# Minibinder variants against a Bacteroidota cupin

The binder covered a surface of a Bacteroidota cupin made up of several strands, a polar loop and one face of a helix. The structures and binding effects described here were computed, not measured, and may be mistaken.

Target sequence: MEVASFNEDLQFGDKISTKVILESPFSKEIRILLKEGQVMKEHKTNFPIVVQVLEGEIDFGAEGEVHNFKSGGIVALEGNIPHDLTAIKDSVVRLTLSKSDQVERVENVVKESNK

Starting binder, 94 residues: NEISRLVRRAESTAERLEAAIESGSEDELVEALLAAVDVVMNANFQVIWADEDTDPELERVGYEITDMIAEEEADFERIAELLYEFARLLAREQ

Each round mutated the parent, meaning the best design up to that point, and was compared with it. Mutations were carried forward only where stated.

## The strands and the helix face

Round 1 changed phenylalanine 45 to leucine, isoleucine 48 to valine and threonine 66 to lysine. Phe45 had touched target Thr18, Ile30 and Leu95, Ile48 had no consistent partner, and Thr66 had hydrogen-bonded to target Asn46. The predicted grip loosened. Leu45 lost target Ile30, Val48 gained a backbone hydrogen bond to target Lys41, and Lys66 merely rested against Asn46. No single mutation could be blamed.

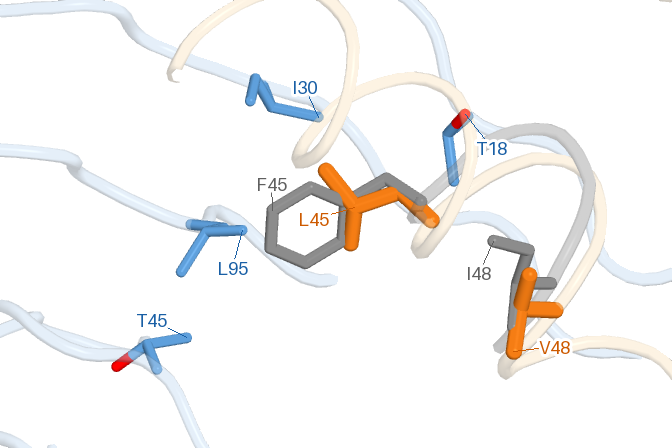
Phenylalanine 45 to leucine and isoleucine 48 to valine, with old side chains gray, new ones orange, and target Thr18, Ile30 and Leu95 blue. Throughout, dashed lines are the polar contacts of just the one model drawn; the discussion ignores those that don't recur across predictions.

Round 2 combined aspartate 38 to histidine, isoleucine 48 to phenylalanine and glutamate 72 to aspartate. Asp38 had formed a salt bridge with target Lys28, while Glu72 had grazed the target helix. As modeled, the set appeared to impair binding. Phe48 reached target Lys41, but His38 gave up the salt bridge, possibly the greater effect.

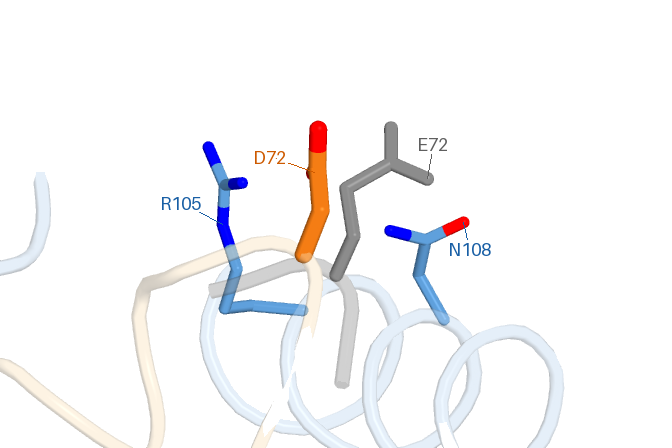
Glutamate 72 to aspartate, with target Arg105 and Asn108.

Round 3 changed leucine 29 to phenylalanine, where the binder's second helix met target Val110. This variant was predicted to perform like the parent. The ring also reached target Asn114, but binder Phe76 lost target Val109, perhaps an even trade.

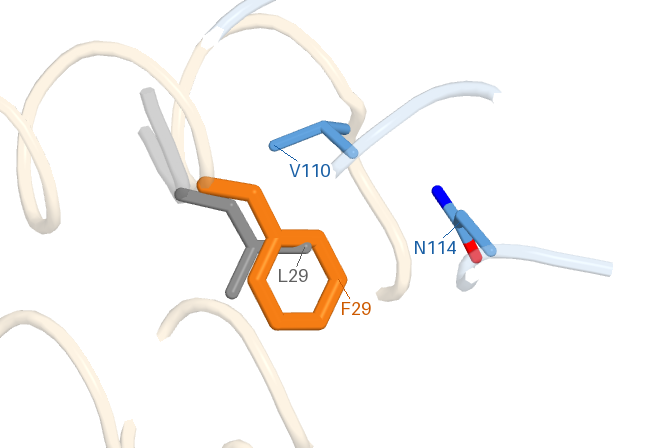
Leucine 29 to phenylalanine, with target Val110 and Asn114.

Round 4 changed glutamine 46 to arginine, isoleucine 48 to alanine and alanine 70 to glycine. Gln46 had brushed target Thr18, and Ala70 had contacted target Asn46 and Arg105. The computed hold weakened. Arg46 bonded to the backbone of Thr18, but Gly70 kept only faint contact with Arg105. Glycine may have cost both packing and helix stability.

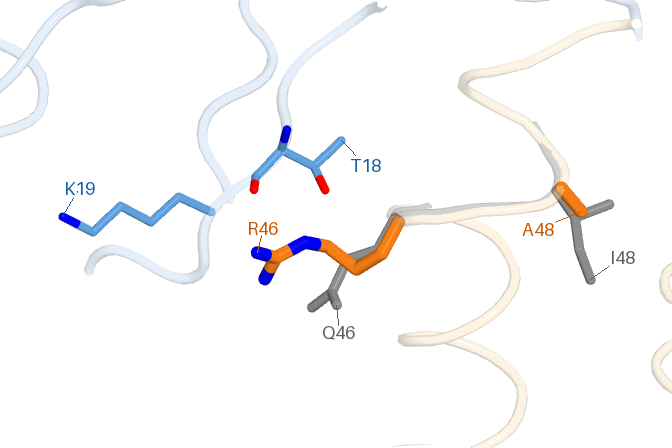
Glutamine 46 to arginine and isoleucine 48 to alanine, with target Thr18 and Lys19.

Round 5 changed valine 30 to isoleucine, against target Val106, Glu107 and Val110. Modeled binding appeared unaffected. Isoleucine kept the same partners, suggesting that its extra carbon fitted but added little.

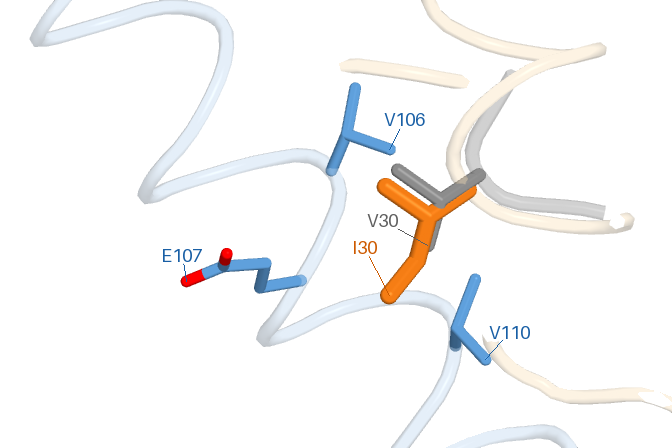
Valine 30 to isoleucine, with target Val106, Glu107 and Val110.

## Around the end of the binder's second helix

Round 6 changed isoleucine 48 to glutamate, at a position without a lasting target contact. The variant was predicted to underperform the parent. Glu48 found no partner either, so its own contacts did not explain the result. The effect may have been indirect, since binder Trp49 lost target Lys44 and binder Ala70 lost target Asn46.

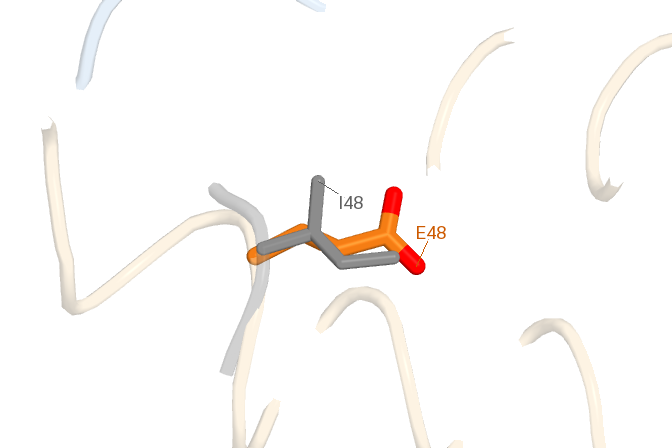
Isoleucine 48 to glutamate, with no target residue near enough to draw.

Round 7 paired alanine 50 to tryptophan with aspartate 51 to glutamine. Ala50 had sat against target Ile16, and Asp51 had formed a salt bridge with target Lys15. The predicted grip slackened. Both contacts disappeared, plausibly because tryptophan was too bulky for the site and glutamine lacked the charge.

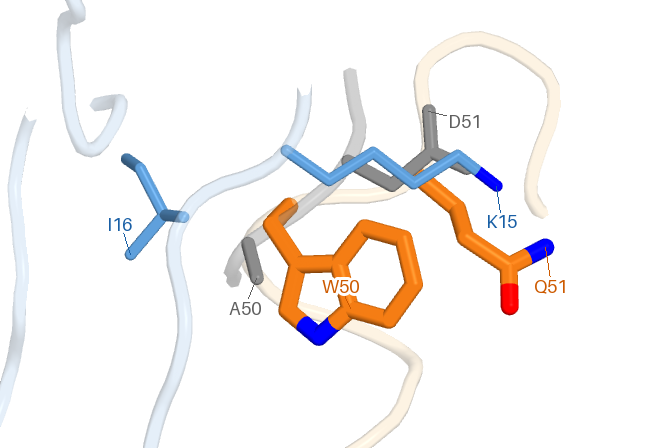
Alanine 50 to tryptophan and aspartate 51 to glutamine, with target Lys15 and Ile16.

Round 8 changed phenylalanine 45 to glutamine, tryptophan 49 to tyrosine and aspartate 67 to threonine. Phe45 had covered the target strands, Trp49 had lain along target His43, Lys44 and Thr45, and Asp67 had hydrogen-bonded to target Asn46. In the model, binding appeared severely impaired. The binder shifted, with Gln45 meeting target Val20, Lys28 and Ile30, Tyr49 bonding to target His83, and Thr67 left without a partner. Disturbing several anchors together probably unseated it.

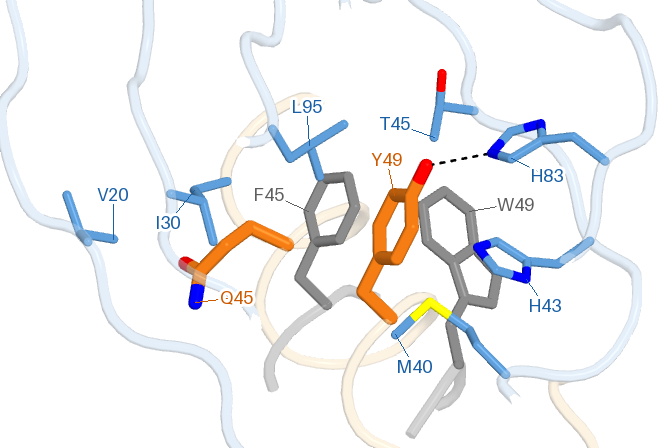
Tryptophan 49 to tyrosine and phenylalanine 45 to glutamine, with target Val20, Ile30, His43 and His83.

## Target Asn46 and the flanking surfaces

Round 9 changed valine 37 to tyrosine and tyrosine 63 to glutamine. Val37 had touched target Phe47 and Gln102, while Tyr63 had leaned on target Lys44 and bonded to its backbone. The variant outperformed the parent in the prediction and replaced it. Tyr37 kept valine's partners and added packing and a hydrogen bond with target Asn46, whereas Gln63 made only faint contact. A long ring with a polar tip seemed to suit this partly polar patch.

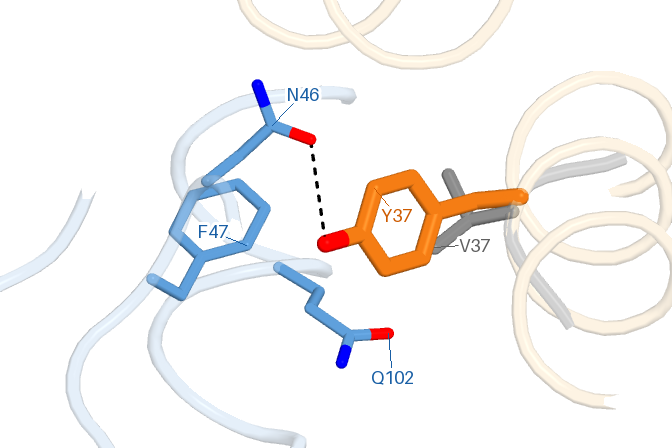
Valine 37 to tyrosine, with target Asn46, Phe47 and Gln102.

Round 10 combined aspartate 67 to asparagine with phenylalanine 76 to alanine. Asp67 had bonded to target Asn46, and Phe76 had covered target Val109, Val110 and Ser113. The expected grip stayed much as it was. Asn67 preserved the bond and Ala76 lost the packing, which suggested that this ring was dispensable.

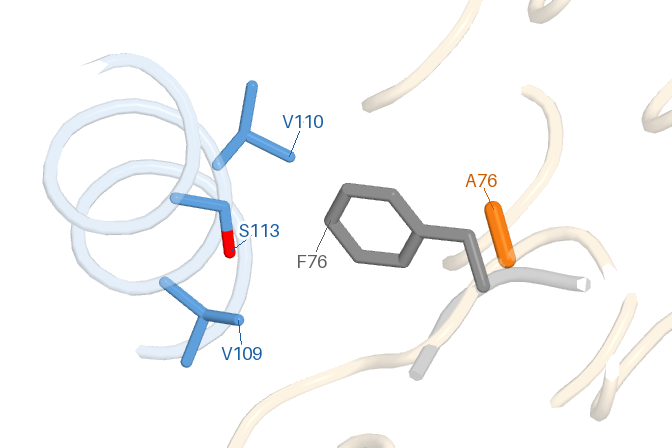
Phenylalanine 76 to alanine, with target Val109, Val110 and Ser113.

Round 11 changed phenylalanine 45 to leucine and alanine 50 to valine. Phe45 had lain against target Ile30, Leu95 and Leu97, and Ala50 against target Ile16. The pair appeared to enhance modeled binding and was carried forward. Leu45 settled against target Thr18, keeping the backbone hydrogen bond there, and Val50 stayed on Ile16. The contacts did not explain the gain, but Leu45 now looked a less likely cause of the setback in round 1.

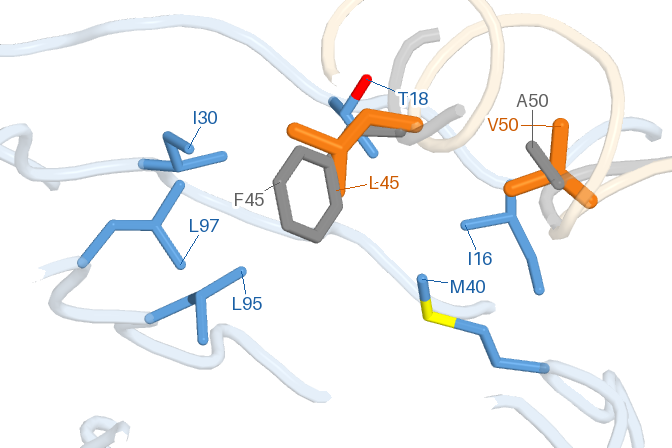
Phenylalanine 45 to leucine and alanine 50 to valine, with target Ile16, Thr18, Ile30 and Leu95.

Round 12 changed aspartate 67 to leucine, at the third helix's contact with target Asn46. The variant was predicted to fall behind the parent. Leu67 made no lasting contact. Since asparagine had been tolerated, hydrogen bonding probably mattered more here than charge.

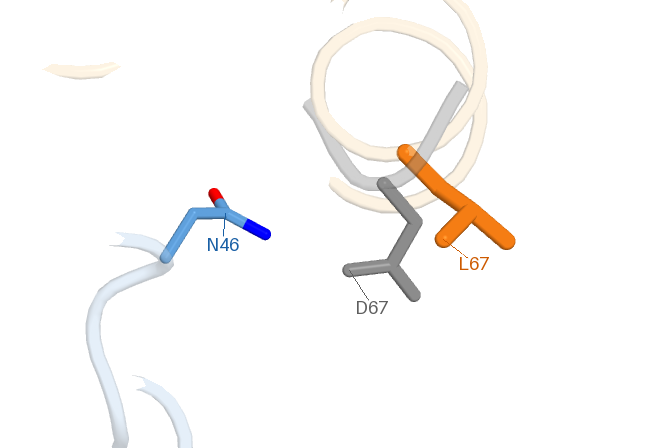
Aspartate 67 to leucine, with target Asn46.

## The target's lysines and the binder's loops

Round 13 changed aspartate 38 to asparagine and glutamine 63 to glycine. Asp38 had paired with target Lys28, and Gln63 by then rested on target Lys44. The computed hold was essentially unchanged. Both interactions faded, but salt bridges from binder Asp51 to target Lys15 and from binder Asp67 to target Lys44 may have compensated.

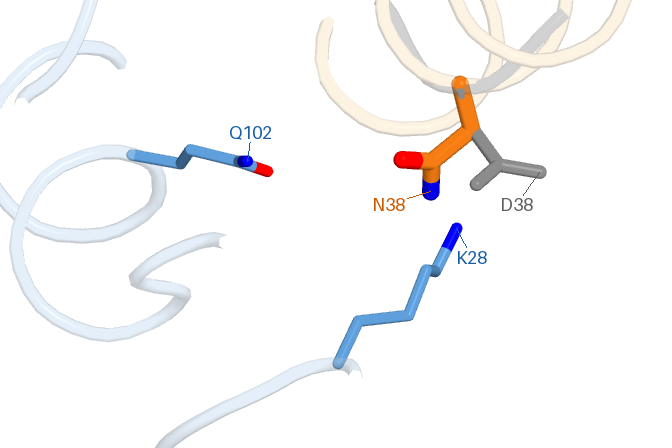
Aspartate 38 to asparagine, with target Lys28 and Gln102.

Round 14 made two loop mutations, glutamate 52 to proline and alanine 74 to glycine. Glu52 had skimmed target Lys41, and Ala74 target Val109 and Ser113. Predicted binding appeared unaffected. Pro52 had no partner and Gly74 only grazed Val109, so there had probably been little to lose.

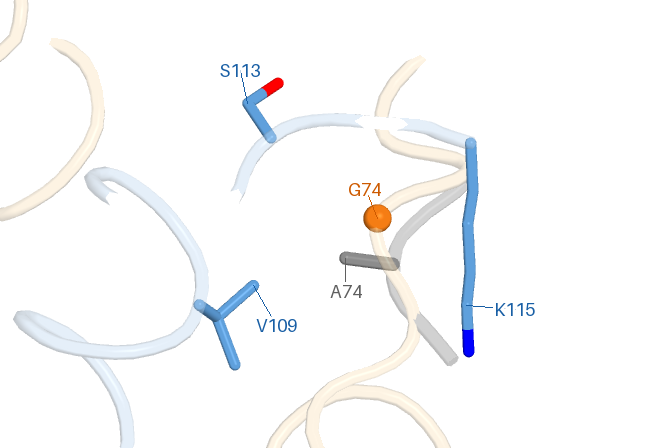
Alanine 74 to glycine, with target Val109, Ser113 and Lys115.

Round 15 changed glutamine 63 to tyrosine, returning the starting residue beside target Lys44. The variant was predicted to outperform the parent and succeeded it. Tyr63 regained its hydrogen bond to the Lys44 backbone, probably because the rigid ring positioned its hydroxyl well, and binder Trp49 regained contact with the same lysine. This implied that Tyr37 had driven the gain in round 9.

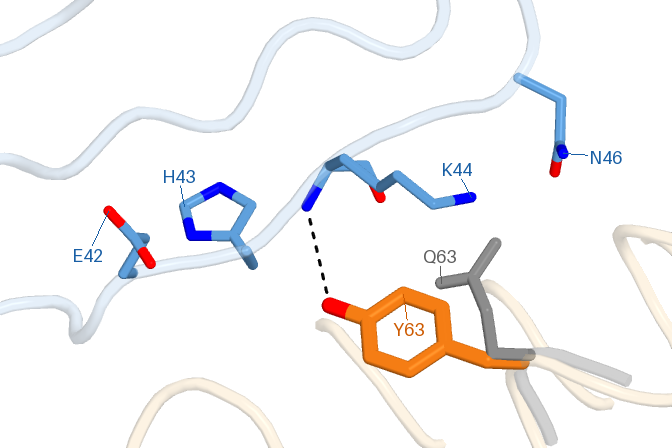
Glutamine 63 to tyrosine, with target Glu42, His43, Lys44 and Asn46.

Round 16 combined asparagine 42 to aspartate, valine 50 to alanine and glutamate 73 to isoleucine. Asn42 had hydrogen-bonded to target Lys28, Val50 had touched target Ile16, and Glu73 had no regular partner. The predicted grip tightened, and all three were kept. Asp42 formed a salt bridge with Lys28, Ala50 stayed on Ile16, and Ile73 brushed target Val109. Neighboring binder Glu72 engaged target Arg105 and Asn108. Either the charge pair or a better-seated loop could have helped.

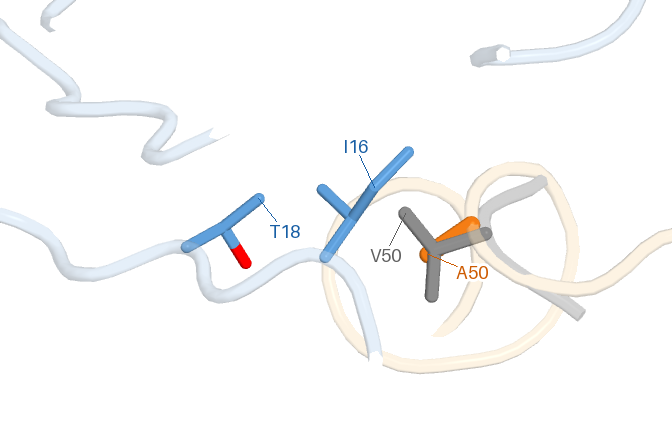
Valine 50 to alanine, with target Ile16 and Thr18.

Round 17 changed glutamate 59 to glutamine, at a third-helix salt bridge with target Lys41. The mutation appeared to leave modeled binding as it was. Gln59 only skimmed target Lys41 and Glu42, suggesting that the bridge had contributed little.

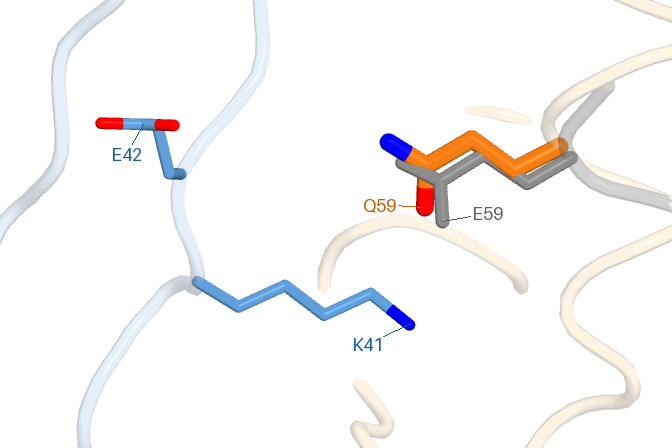
Glutamate 59 to glutamine, with target Lys41 and Glu42.

Round 18 changed glutamate 11 to glutamine and threonine 54 to serine. Glu11, in the first helix, had no target partner, and Thr54 had grazed target Lys41 from a loop. The variant was predicted to match the parent. Ser54 hydrogen-bonded to Lys41, perhaps gaining little over a bond to water.

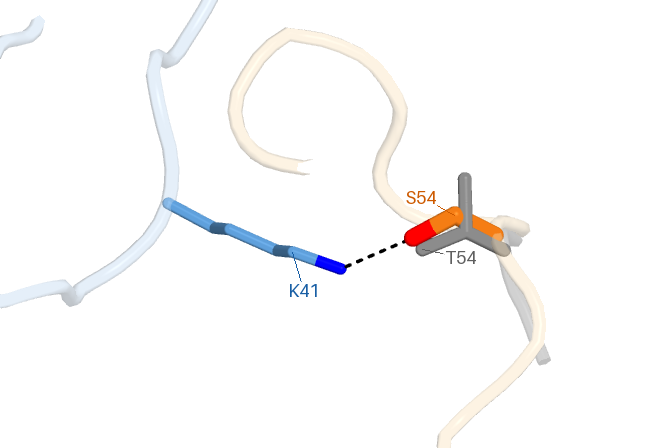
Threonine 54 to serine, with target Lys41.

## The whole interface

The best design came from round 16 and was predicted to bind far better than the start, with a confidently modeled interface. Its net mutations were valine 37 to tyrosine, asparagine 42 to aspartate, phenylalanine 45 to leucine and glutamate 73 to isoleucine.

Final sequence: NEISRLVRRAESTAERLEAAIESGSEDELVEALLAAYDVVMDANLQVIWADEDTDPELERVGYEITDMIAEEIADFERIAELLYEFARLLAREQ

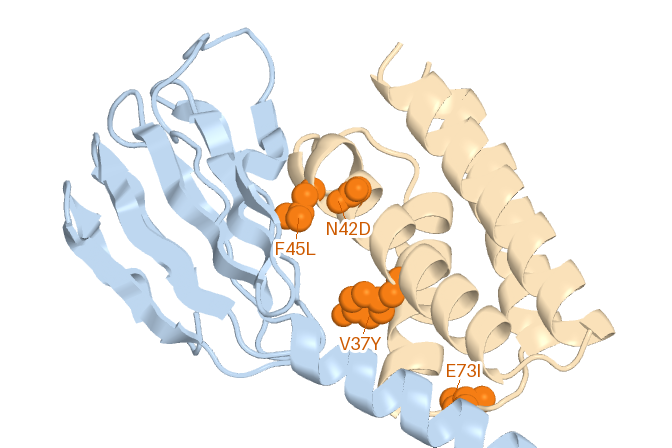
The final complex, with the target pale blue, the binder pale orange and side chains that differ from the start as orange spheres.

The predictions favored a binder that held the target's polar loop through both packing and hydrogen bonds: Tyr37 and a hydrogen-bonding residue at 67 against target Asn46, and Tyr63 and Trp49 around target Lys44. Over the strands, the favored design placed leucine at 45, a small nonpolar residue at 50 beside target Ile16, and acidic side chains at 38 and 42 near target Lys28. Nonpolar binder residues 29, 30, 33 and 34 covered the valines of the target helix, where enlarging 29 or 30 brought no predicted benefit.

The predictions disfavored leucine at binder position 67 and glutamate at 48. Tryptophan at 50, glycine at 70 and the joint replacement of 45, 49 and 67 in round 8 also looked worth avoiding, although that evidence came only from combined mutations.